# Changing a nanobody against a DUF995 protein

The target is a DUF995 domain-containing protein from Rhodobacterales.

Target sequence: MRTLAVVTLCLCTGMARAEAPLSAEAFDALTLGRTMTWAEFGQVYGVEQYLPDRRVRWTVLGDDCKTGHWYAEGPAICFLYDDRLDPVCWEITQSGTGLLARHTASPPDAAPVVIVETSEPMACFGPEVGA

Starting nanobody, numbered sequentially: EVQLVESGGGLVQPGGSLTLSCAASGFTFSGYTMAWYRQAPGKKRELVAGILRFGGTYYMDSVKGRFTISRDNAKNSVYLQMNSLRAEDTAVYYCAAYLFNPYEAEYYWGQGTLVTVSS

Computed backbone of the complex, before any changes:
């Protein structure tokens, strides 16, 4: 018998559907040590750097950097920056070569934010002002 | 307090044009993304067009080439120029303002303005 049952499920990969929100461990594995752009409507508006111990740095295109941390709460990844009282929480999914983020209080049908890795150095005026 | 006040809706024939306006107050307008949403009877609300604080724009596929979003930071206003209107563009149009990033989140909605496209 020469029957090789190679199941190629090309049809199953052609249907776009909502991916499950990332766990803390999955988000950490996808982001740790990376600098990632956040884009809305196809245009980058900020950059976040993901550091050990779930710490983060954020800037809006060359402004002062903010520092904080992230944690998971249920299906959400929440960011709490050191000078903020309230977290900002996102349901984040993996999509293609990047991540899609949707704020938990977004208007219905809002376009998701697209998060992708960049090789550009993060420019900050805070403690790690570059040379 | 924060207000977003839409105007310019009305009845128009297919192929006609309208300009929607949204006047904002009570927040620093130039720092926010502005958007137009619409909701037709019995339908879910959908994003029509958006404009970033730096001028980058987005359009849903069905309105590309017909609608143009713009903003005037000096007048705290966002506009939607709607050309070549079709019956399926009939909806209540909502102005929205939002600032969503990992550091902060704010959003506001207007009360809506009705656009009816009918022969």
């Amino acid at each position: 018998m020469r029957t090789l049952a190679v199941v190629t499920l090309c049809l199953c990969t052609g249907m776009a559907r909502a991916e499950a929100p990332l766990s803390a461990e999955a988000f950490d594995a996808l982001t740790l040590g990376r600098t990632m752009t956040w884009a809305e409507f196809g245009q980058v508006y900020g950059v976040e750097q993901y550091l050990p111990d779930r710490r983060v740095r954020w800037t809006v295109l060359g402004d002062d950097c903010k520092t904080g941390h992230w944690y998971a709460e249920g299906p959400a990844i929440c960011f709490l920056y050191d000078d903020r009282l309230d977290p900002v929480c996102w349901e984040i999914t993996q999509s293609g070569t990047g991540l899609l983020a949707r704020h938990t209080a977004s208007p219905p049908d809002a376009a998701p934010v697209v998060i992708v890795e960049t090789s550009e150095p993060m420019a900050c005026f805070g403690p790690e002002v570059g040379a | 307090e924060v207000q977003l006040v839409e105007s310019g809706g009305g009845l128009v024939q297919p192929g006609g044009s309208l300009t929607l306006s949204c006047a904002a107050s009570g927040f620093t307008f130039s720092g926010y993304t502005m958007a137009w949403y619409r909701q037709a009877p019995g339908k879910k609300r959908e994003l029509v067009a958006g404009i970033l604080r730096f001028g980058g724009t987005y359009y849903m596929d069905s309105v590309k080439g017909r609608f143009t979003i713009s903003r005037d930071n000096a007048k705290n206003s966002v506009y939607l120029q709607m050309n070549s209107l079709r019956a399926e563009d009939t909806a209540v149009y909502y102005c929205a303002a939002y600032l969503f990033n990992p550091y902060e989140a704010e959003y506001y909605w207007g009360q809506g303005t009705l656009v009816t496209v009918s022969s």

All structures and outcomes here are computed predictions, unconfirmed by experiment.

## p.Gly50Leu and p.Leu52Phe

Q: In the binder's CDR2, Gly50 grazes target Phe41, while Leu52 rests against target Glu40, Phe41 and Gln43. Are these changes worth keeping?

A: Not especially; predicted binding barely moves, so the starting sequence remains the working design. Leu50 finds no stable partner, Phe52 keeps only Glu40 and Phe41, and binder Phe54 leaves target Leu61. The extra bulk apparently adds little.

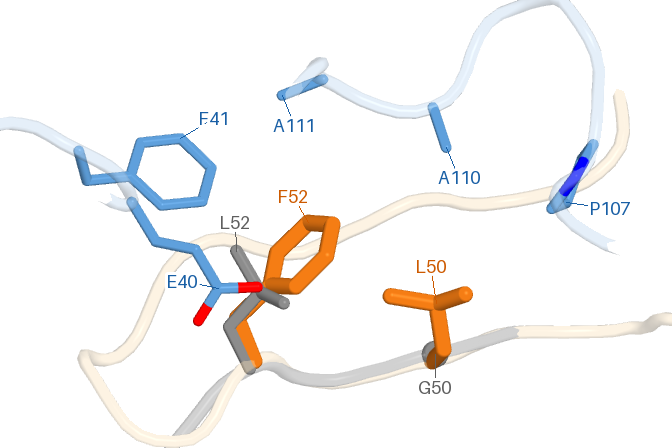
p.Gly50Leu and p.Leu52Phe near target Glu40 and Phe41, with the old binder overlaid on the new pose (old side chains gray, new orange, target blue). Each close-up shows one of several predicted models, with close polar atoms joined by dashes; the discussion ignores those that don't recur across predictions.

## p.Phe100Val and p.Tyr107Val

Q: In CDR3, Phe100 contacts target Trp90, His103, Ser106 and Pro107, and its backbone hydrogen-bonds to target Tyr45. Binder Tyr107 grazes target Ala105. Is this mutant affinity-enhancing, affinity-reducing or neutral?

A: Neutral in the prediction, and not adopted. Val100 keeps only Trp90 and His103, and Val107 makes no lasting contact, suggesting that neither ring is essential.

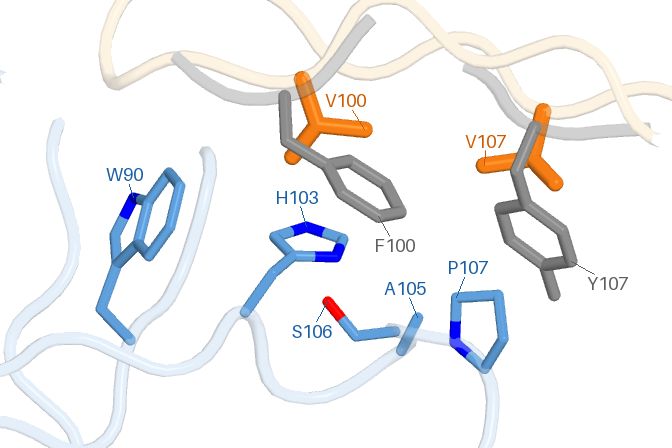
p.Phe100Val and p.Tyr107Val with target Trp90, His103 and Pro107.

## p.Tyr103Pro and p.Ala105Arg

Q: Binder Tyr103 lies against target Trp58, Lys66, Tyr81, Asp83 and Arg84, hydrogen-bonding to the last two. Binder Ala105 touches target Val88 and His103. How does binding fare?

A: Predicted binding is greatly impaired, and the mutant is dropped. No reliable pose emerges. Proline removes a well-connected aromatic side chain and arginine may crowd a small space, so either could be responsible.

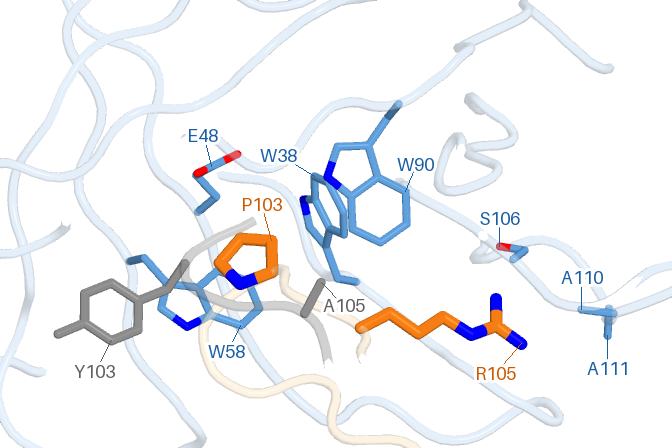
p.Tyr103Pro and p.Ala105Arg overlaid on the earlier design's pose, with target Trp38, Glu48, Trp58 and Trp90.

## p.Gly50Tyr and p.Asn101Leu

Q: Binder Gly50 skims target Phe41, and binder Asn101 sits against target Tyr45 and Trp58. Is this pair worth adopting?

A: No, predicted binding declines. Tyr50 meets Phe41 and Leu101 keeps both aromatic partners. Target Arg84 gains a salt bridge with binder Glu104 but loses its hydrogen bond to binder Tyr103's backbone, so a shifted CDR3 may be the cost.

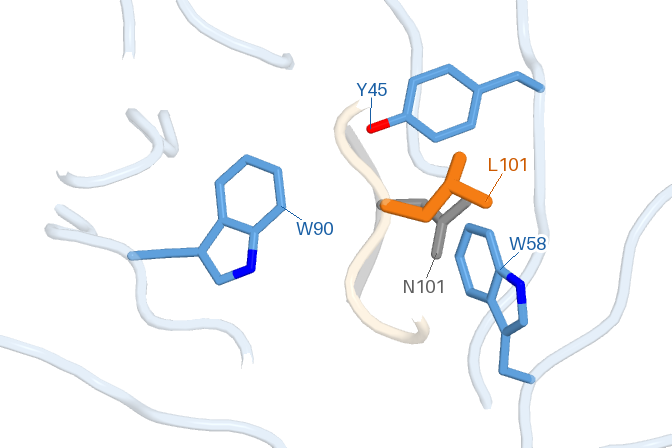
p.Asn101Leu with target Tyr45, Trp58 and Trp90.

## p.Tyr98Asn and p.Pro102Gly

Q: Binder Tyr98 leans on target Glu40 and hydrogen-bonds to it. Binder Pro102 nestles among target Trp38, Glu48, Trp58 and Phe79. How would you classify this mutant?

A: Affinity-reducing as modelled, so it is set aside. Asn98 keeps only the hydrogen bond, and Gly102 merely brushes the target. Despite new contacts elsewhere, binder Phe100 loses target Tyr45 and His103. Glycine probably underfills the aromatic pocket and loosens the loop.

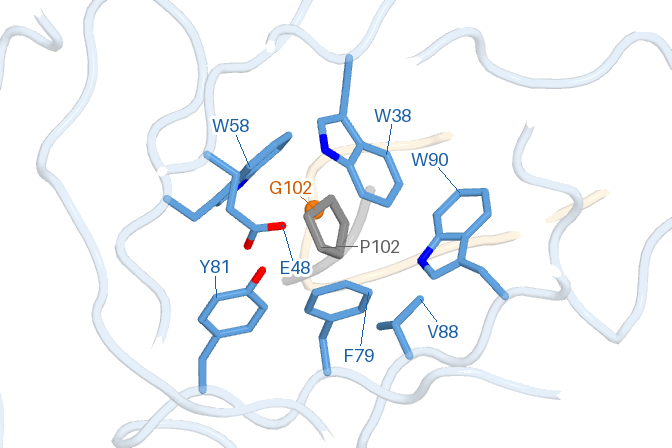
p.Pro102Gly with target Trp38, Glu48, Trp58 and Phe79.

## p.Phe100Ser and p.Glu104Val

Q: Binder Phe100 spans target Trp90, His103, Ser106 and Pro107, while binder Glu104 hardly reaches target Arg84 and Val88. What happens to binding?

A: Computed binding is essentially unchanged, and the working design stays. Ser100 retains just the backbone bond to target Tyr45. Val104 meets Arg84 and binder Tyr107 meets Ser106, possibly offsetting the lost ring.

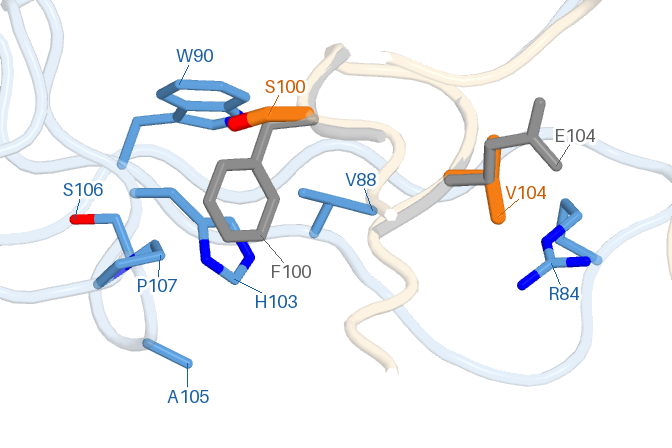
p.Phe100Ser and p.Glu104Val with target Arg84, Trp90 and His103.

## p.Tyr98Lys and p.Glu104Trp

Q: Binder Tyr98 holds target Glu40 by packing and a hydrogen bond, and binder Glu104 grazes target Arg84 and Val88. Should these changes be kept?

A: No, expected binding weakens. Lys98 forms a salt bridge with Glu40, and Trp104 lies against Arg84. A charge pair may not replace tyrosine's packing, though the contacts leave the cause unclear.

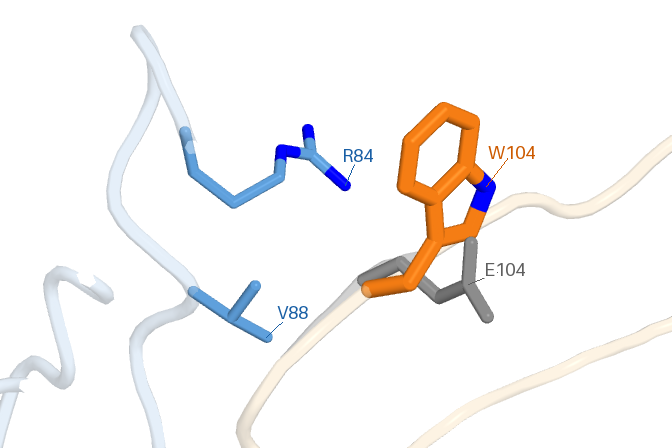
p.Glu104Trp with target Arg84 and Val88.

## p.Arg53Phe and p.Tyr107Phe

Q: Arg53 in CDR2 brushes target Val60, and Tyr107 in CDR3 brushes target Ala105. Does this mutant raise affinity, lower it or leave it alone?

A: It greatly raises predicted affinity and becomes the working design. Phe53 settles against target Tyr45, Val60 and Leu61, Phe107 meets target Pro107, and binder Tyr37 reaches target Asp109. Both rings plausibly suit these nonpolar surfaces better than their more polar predecessors, but their contributions cannot be separated.

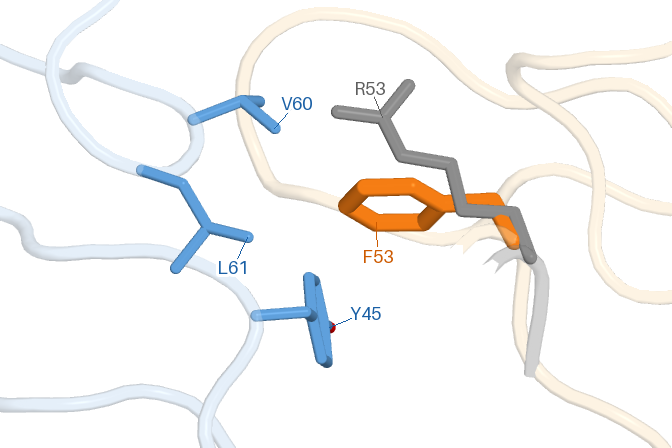
p.Arg53Phe with target Tyr45, Val60 and Leu61.

## p.Tyr58Met and p.Phe107Ile

Q: Binder Tyr58 rests on target Phe41, and binder Phe107 on target Pro107. How would you characterise the outcome?

A: Modelled binding is impaired, so neither change stays. Met58 still touches Phe41, but Ile107 has no lasting partner. Flat rings may cover these cyclic side chains better than aliphatic groups do.

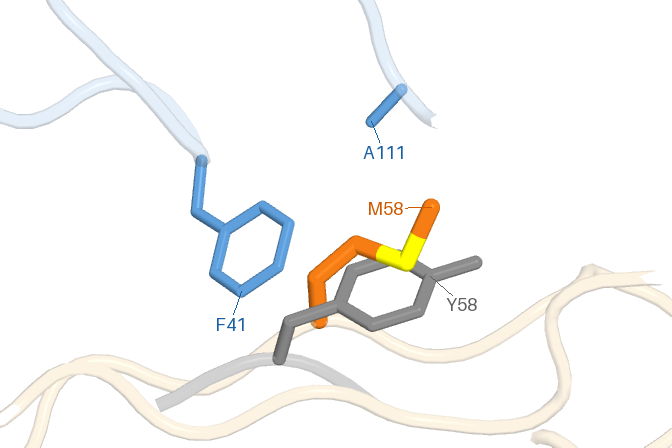
p.Tyr58Met with target Phe41 and Ala111.

## p.Gly56Ala and p.Phe100Pro

Q: Binder Gly56 skims target Gln43. Binder Phe100 now contacts target His103 and Ser106, with its backbone bonded to target Tyr45. Is this mutant worth keeping?

A: No, predicted binding falls sharply. Ala56 meets Gln43 while binder Leu52 leaves it. Pro100 rests on Tyr45 and keeps the bond, but loses His103 and Ser106. Proline's restricted backbone may strain CDR3.

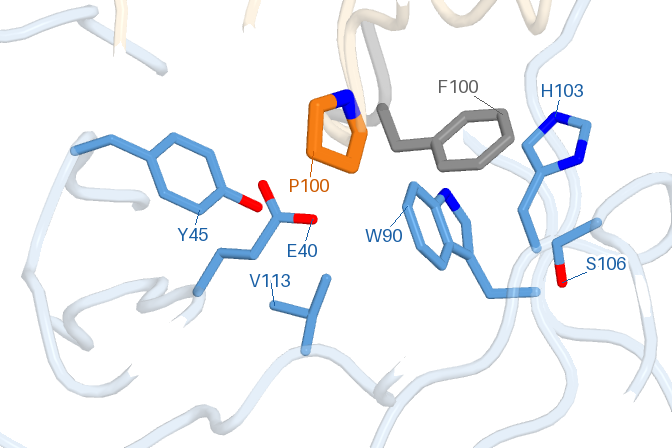
p.Phe100Pro with target Tyr45, Trp90, His103 and Ser106.

## p.Thr33Tyr and p.Phe107Gln

Q: Thr33 in CDR1 lightly touches target Glu40 and Phe41, and binder Phe107 covers target Pro107. Is the mutant enhancing, reducing or neutral?

A: Strongly affinity-reducing in the prediction, and discarded. Neither new residue holds a contact, and binder Tyr98 loses its hydrogen bond to Glu40. Bulky Tyr33 may disturb that bond, while polar Gln107 gives up nonpolar packing.

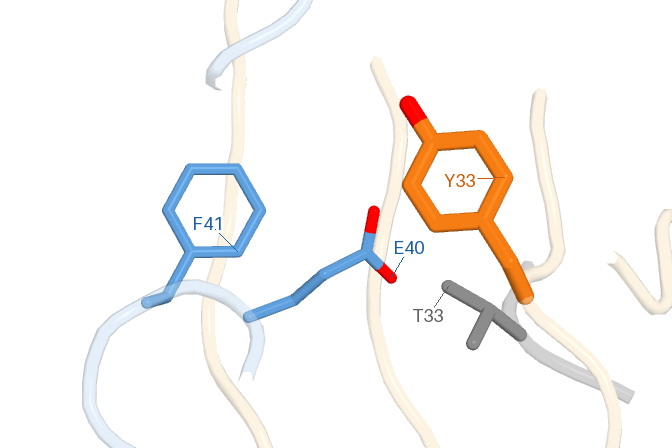
p.Thr33Tyr with target Glu40 and Phe41.

## p.Phe54Leu and p.Phe100Leu

Q: Binder Phe54 lies across target Gln43, Val44, Tyr45 and Leu61. Binder Phe100 touches target His103 and Ser106 and bonds to Tyr45. How does binding respond?

A: Predicted binding improves, and both changes enter the working design. Leu54 rests on Tyr45, and the backbones of binder Leu54 and Gly56 hydrogen-bond to Gln43. Leu100 trades Ser106 for target Trp90. The smaller residue at 54 may let the CDR2 backbone approach the target, although either change could be responsible.

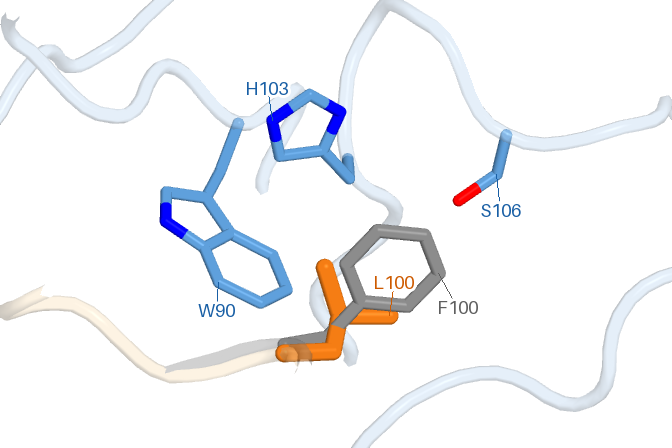
p.Phe100Leu with target Trp90, His103 and Ser106.

## p.Leu54Trp and p.Ala105His

Q: Binder Leu54 engages target Gln43 and Tyr45, and binder Ala105 sits against target Val88 and His103. Do these changes merit adoption?

A: No, computed binding drops steeply. Trp54 touches Gln43 and bonds to target Val44's backbone, while His105 keeps alanine's partners. Binder positions 54 and 56 lose their backbone bonds to Gln43, though binder Thr57 gains one. Either larger side chain may crowd its site.

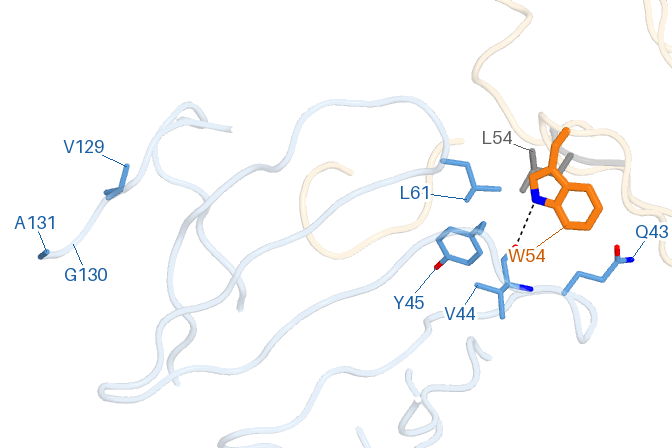
p.Leu54Trp with target Gln43, Val44 and Tyr45.

## p.Gly50Phe and p.Tyr98His

Q: Binder Gly50 grazes target Phe41, and binder Tyr98 lies against target Glu40, hydrogen-bonded to it. Which way, if any, does affinity move?

A: Predicted affinity is greatly reduced, and the working design stands. Phe50 meets Phe41 and His98 keeps both interactions, but binder Thr33 loses Phe41 and binder Leu54 loses target Gln43 and Tyr45. A ring at 50 may displace its neighbours.

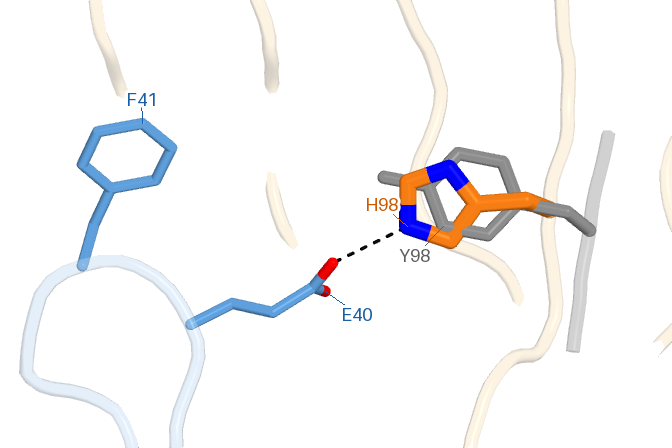
p.Tyr98His with target Glu40 and Phe41.

## p.Gly56Ala and p.Leu99Ile

Q: Binder Gly56 bonds through its backbone to target Gln43, while Leu99 in CDR3 has no stable target partner. What is the binding outcome?

A: Modelled binding improves, and both changes are carried forward. Ala56 keeps the bond and adds packing against target Phe41 and Gln43, although binder Leu54 loses its own bond. Ile99 also lacks a partner. Alanine's methyl group plausibly helps, which would point to proline in the earlier Ala56 mutant, but an indirect effect of Ile99 remains possible.

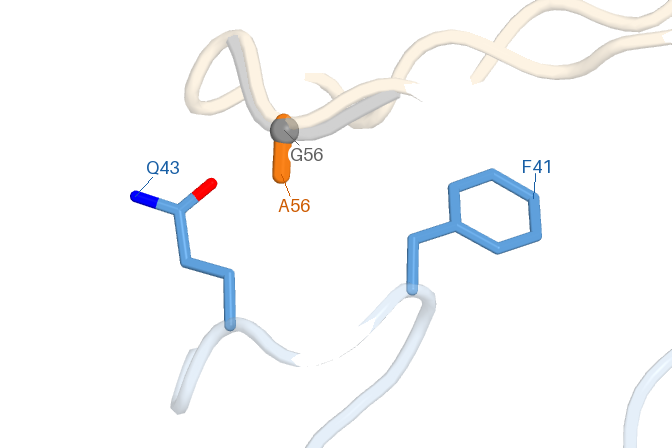
p.Gly56Ala with target Phe41 and Gln43.

## p.Leu100Phe and p.Asn101Asp

Q: Binder Leu100 contacts target Trp90, His103 and Tyr45, and binder Asn101 touches target Tyr45 and Trp58. Is this pair worth keeping?

A: Not especially; predicted binding hardly differs, so the working design stays. Phe100 adds target Ser106, Asp101 keeps both partners, and binder Phe107 shifts from target His103 to Pro107. Aspartate's resemblance in shape to asparagine probably preserves the fit.

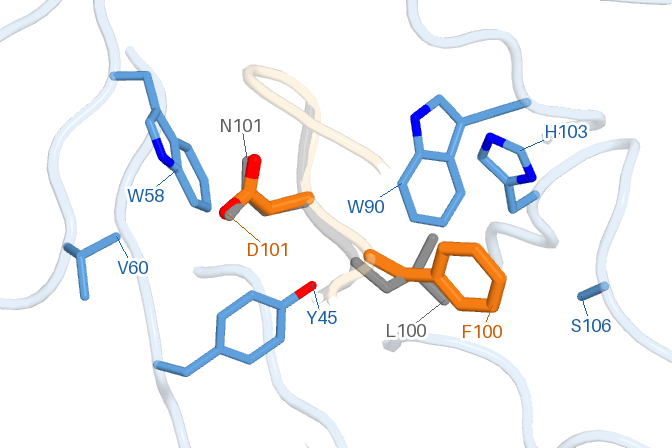
p.Leu100Phe and p.Asn101Asp with target Tyr45, Trp58, Trp90 and His103.

## The resulting design

The best design overall carries p.Arg53Phe, p.Phe54Leu, p.Gly56Ala, p.Leu99Ile, p.Phe100Leu and p.Tyr107Phe. It is predicted to bind far better than the start, with a confidently modelled interface.

Final sequence: EVQLVESGGGLVQPGGSLTLSCAASGFTFSGYTMAWYRQAPGKKRELVAGILFLGATYYMDSVKGRFTISRDNAKNSVYLQMNSLRAEDTAVYYCAAYILNPYEAEFYWGQGTLVTVSS

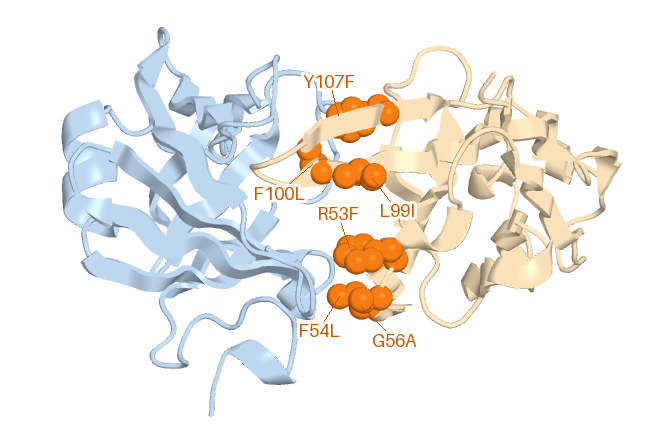
The final complex, with the target pale blue, the binder pale orange and changed side chains as orange spheres.

## What this target wants from a binder

In CDR3, the predictions favor Pro102 in the target's aromatic pocket, Tyr103 bonded to target Asp83 and Arg84, and Tyr98 against target Glu40. Binder position 100 tolerates several sizes, while 107 appears best served by phenylalanine.

In CDR2, they favor nonpolar Phe53 and Leu54 against target Tyr45, Tyr58 on target Phe41, and a small Ala56 whose backbone bonds to target Gln43.

Because changes come in pairs, individual preferences are inferences. With that caution, the predictions argue against replacing binder Tyr98, Pro102 or Tyr103, and against proline at binder position 100, aromatic rings at 33 or 50, tryptophan at 54 and bulky residues at 105.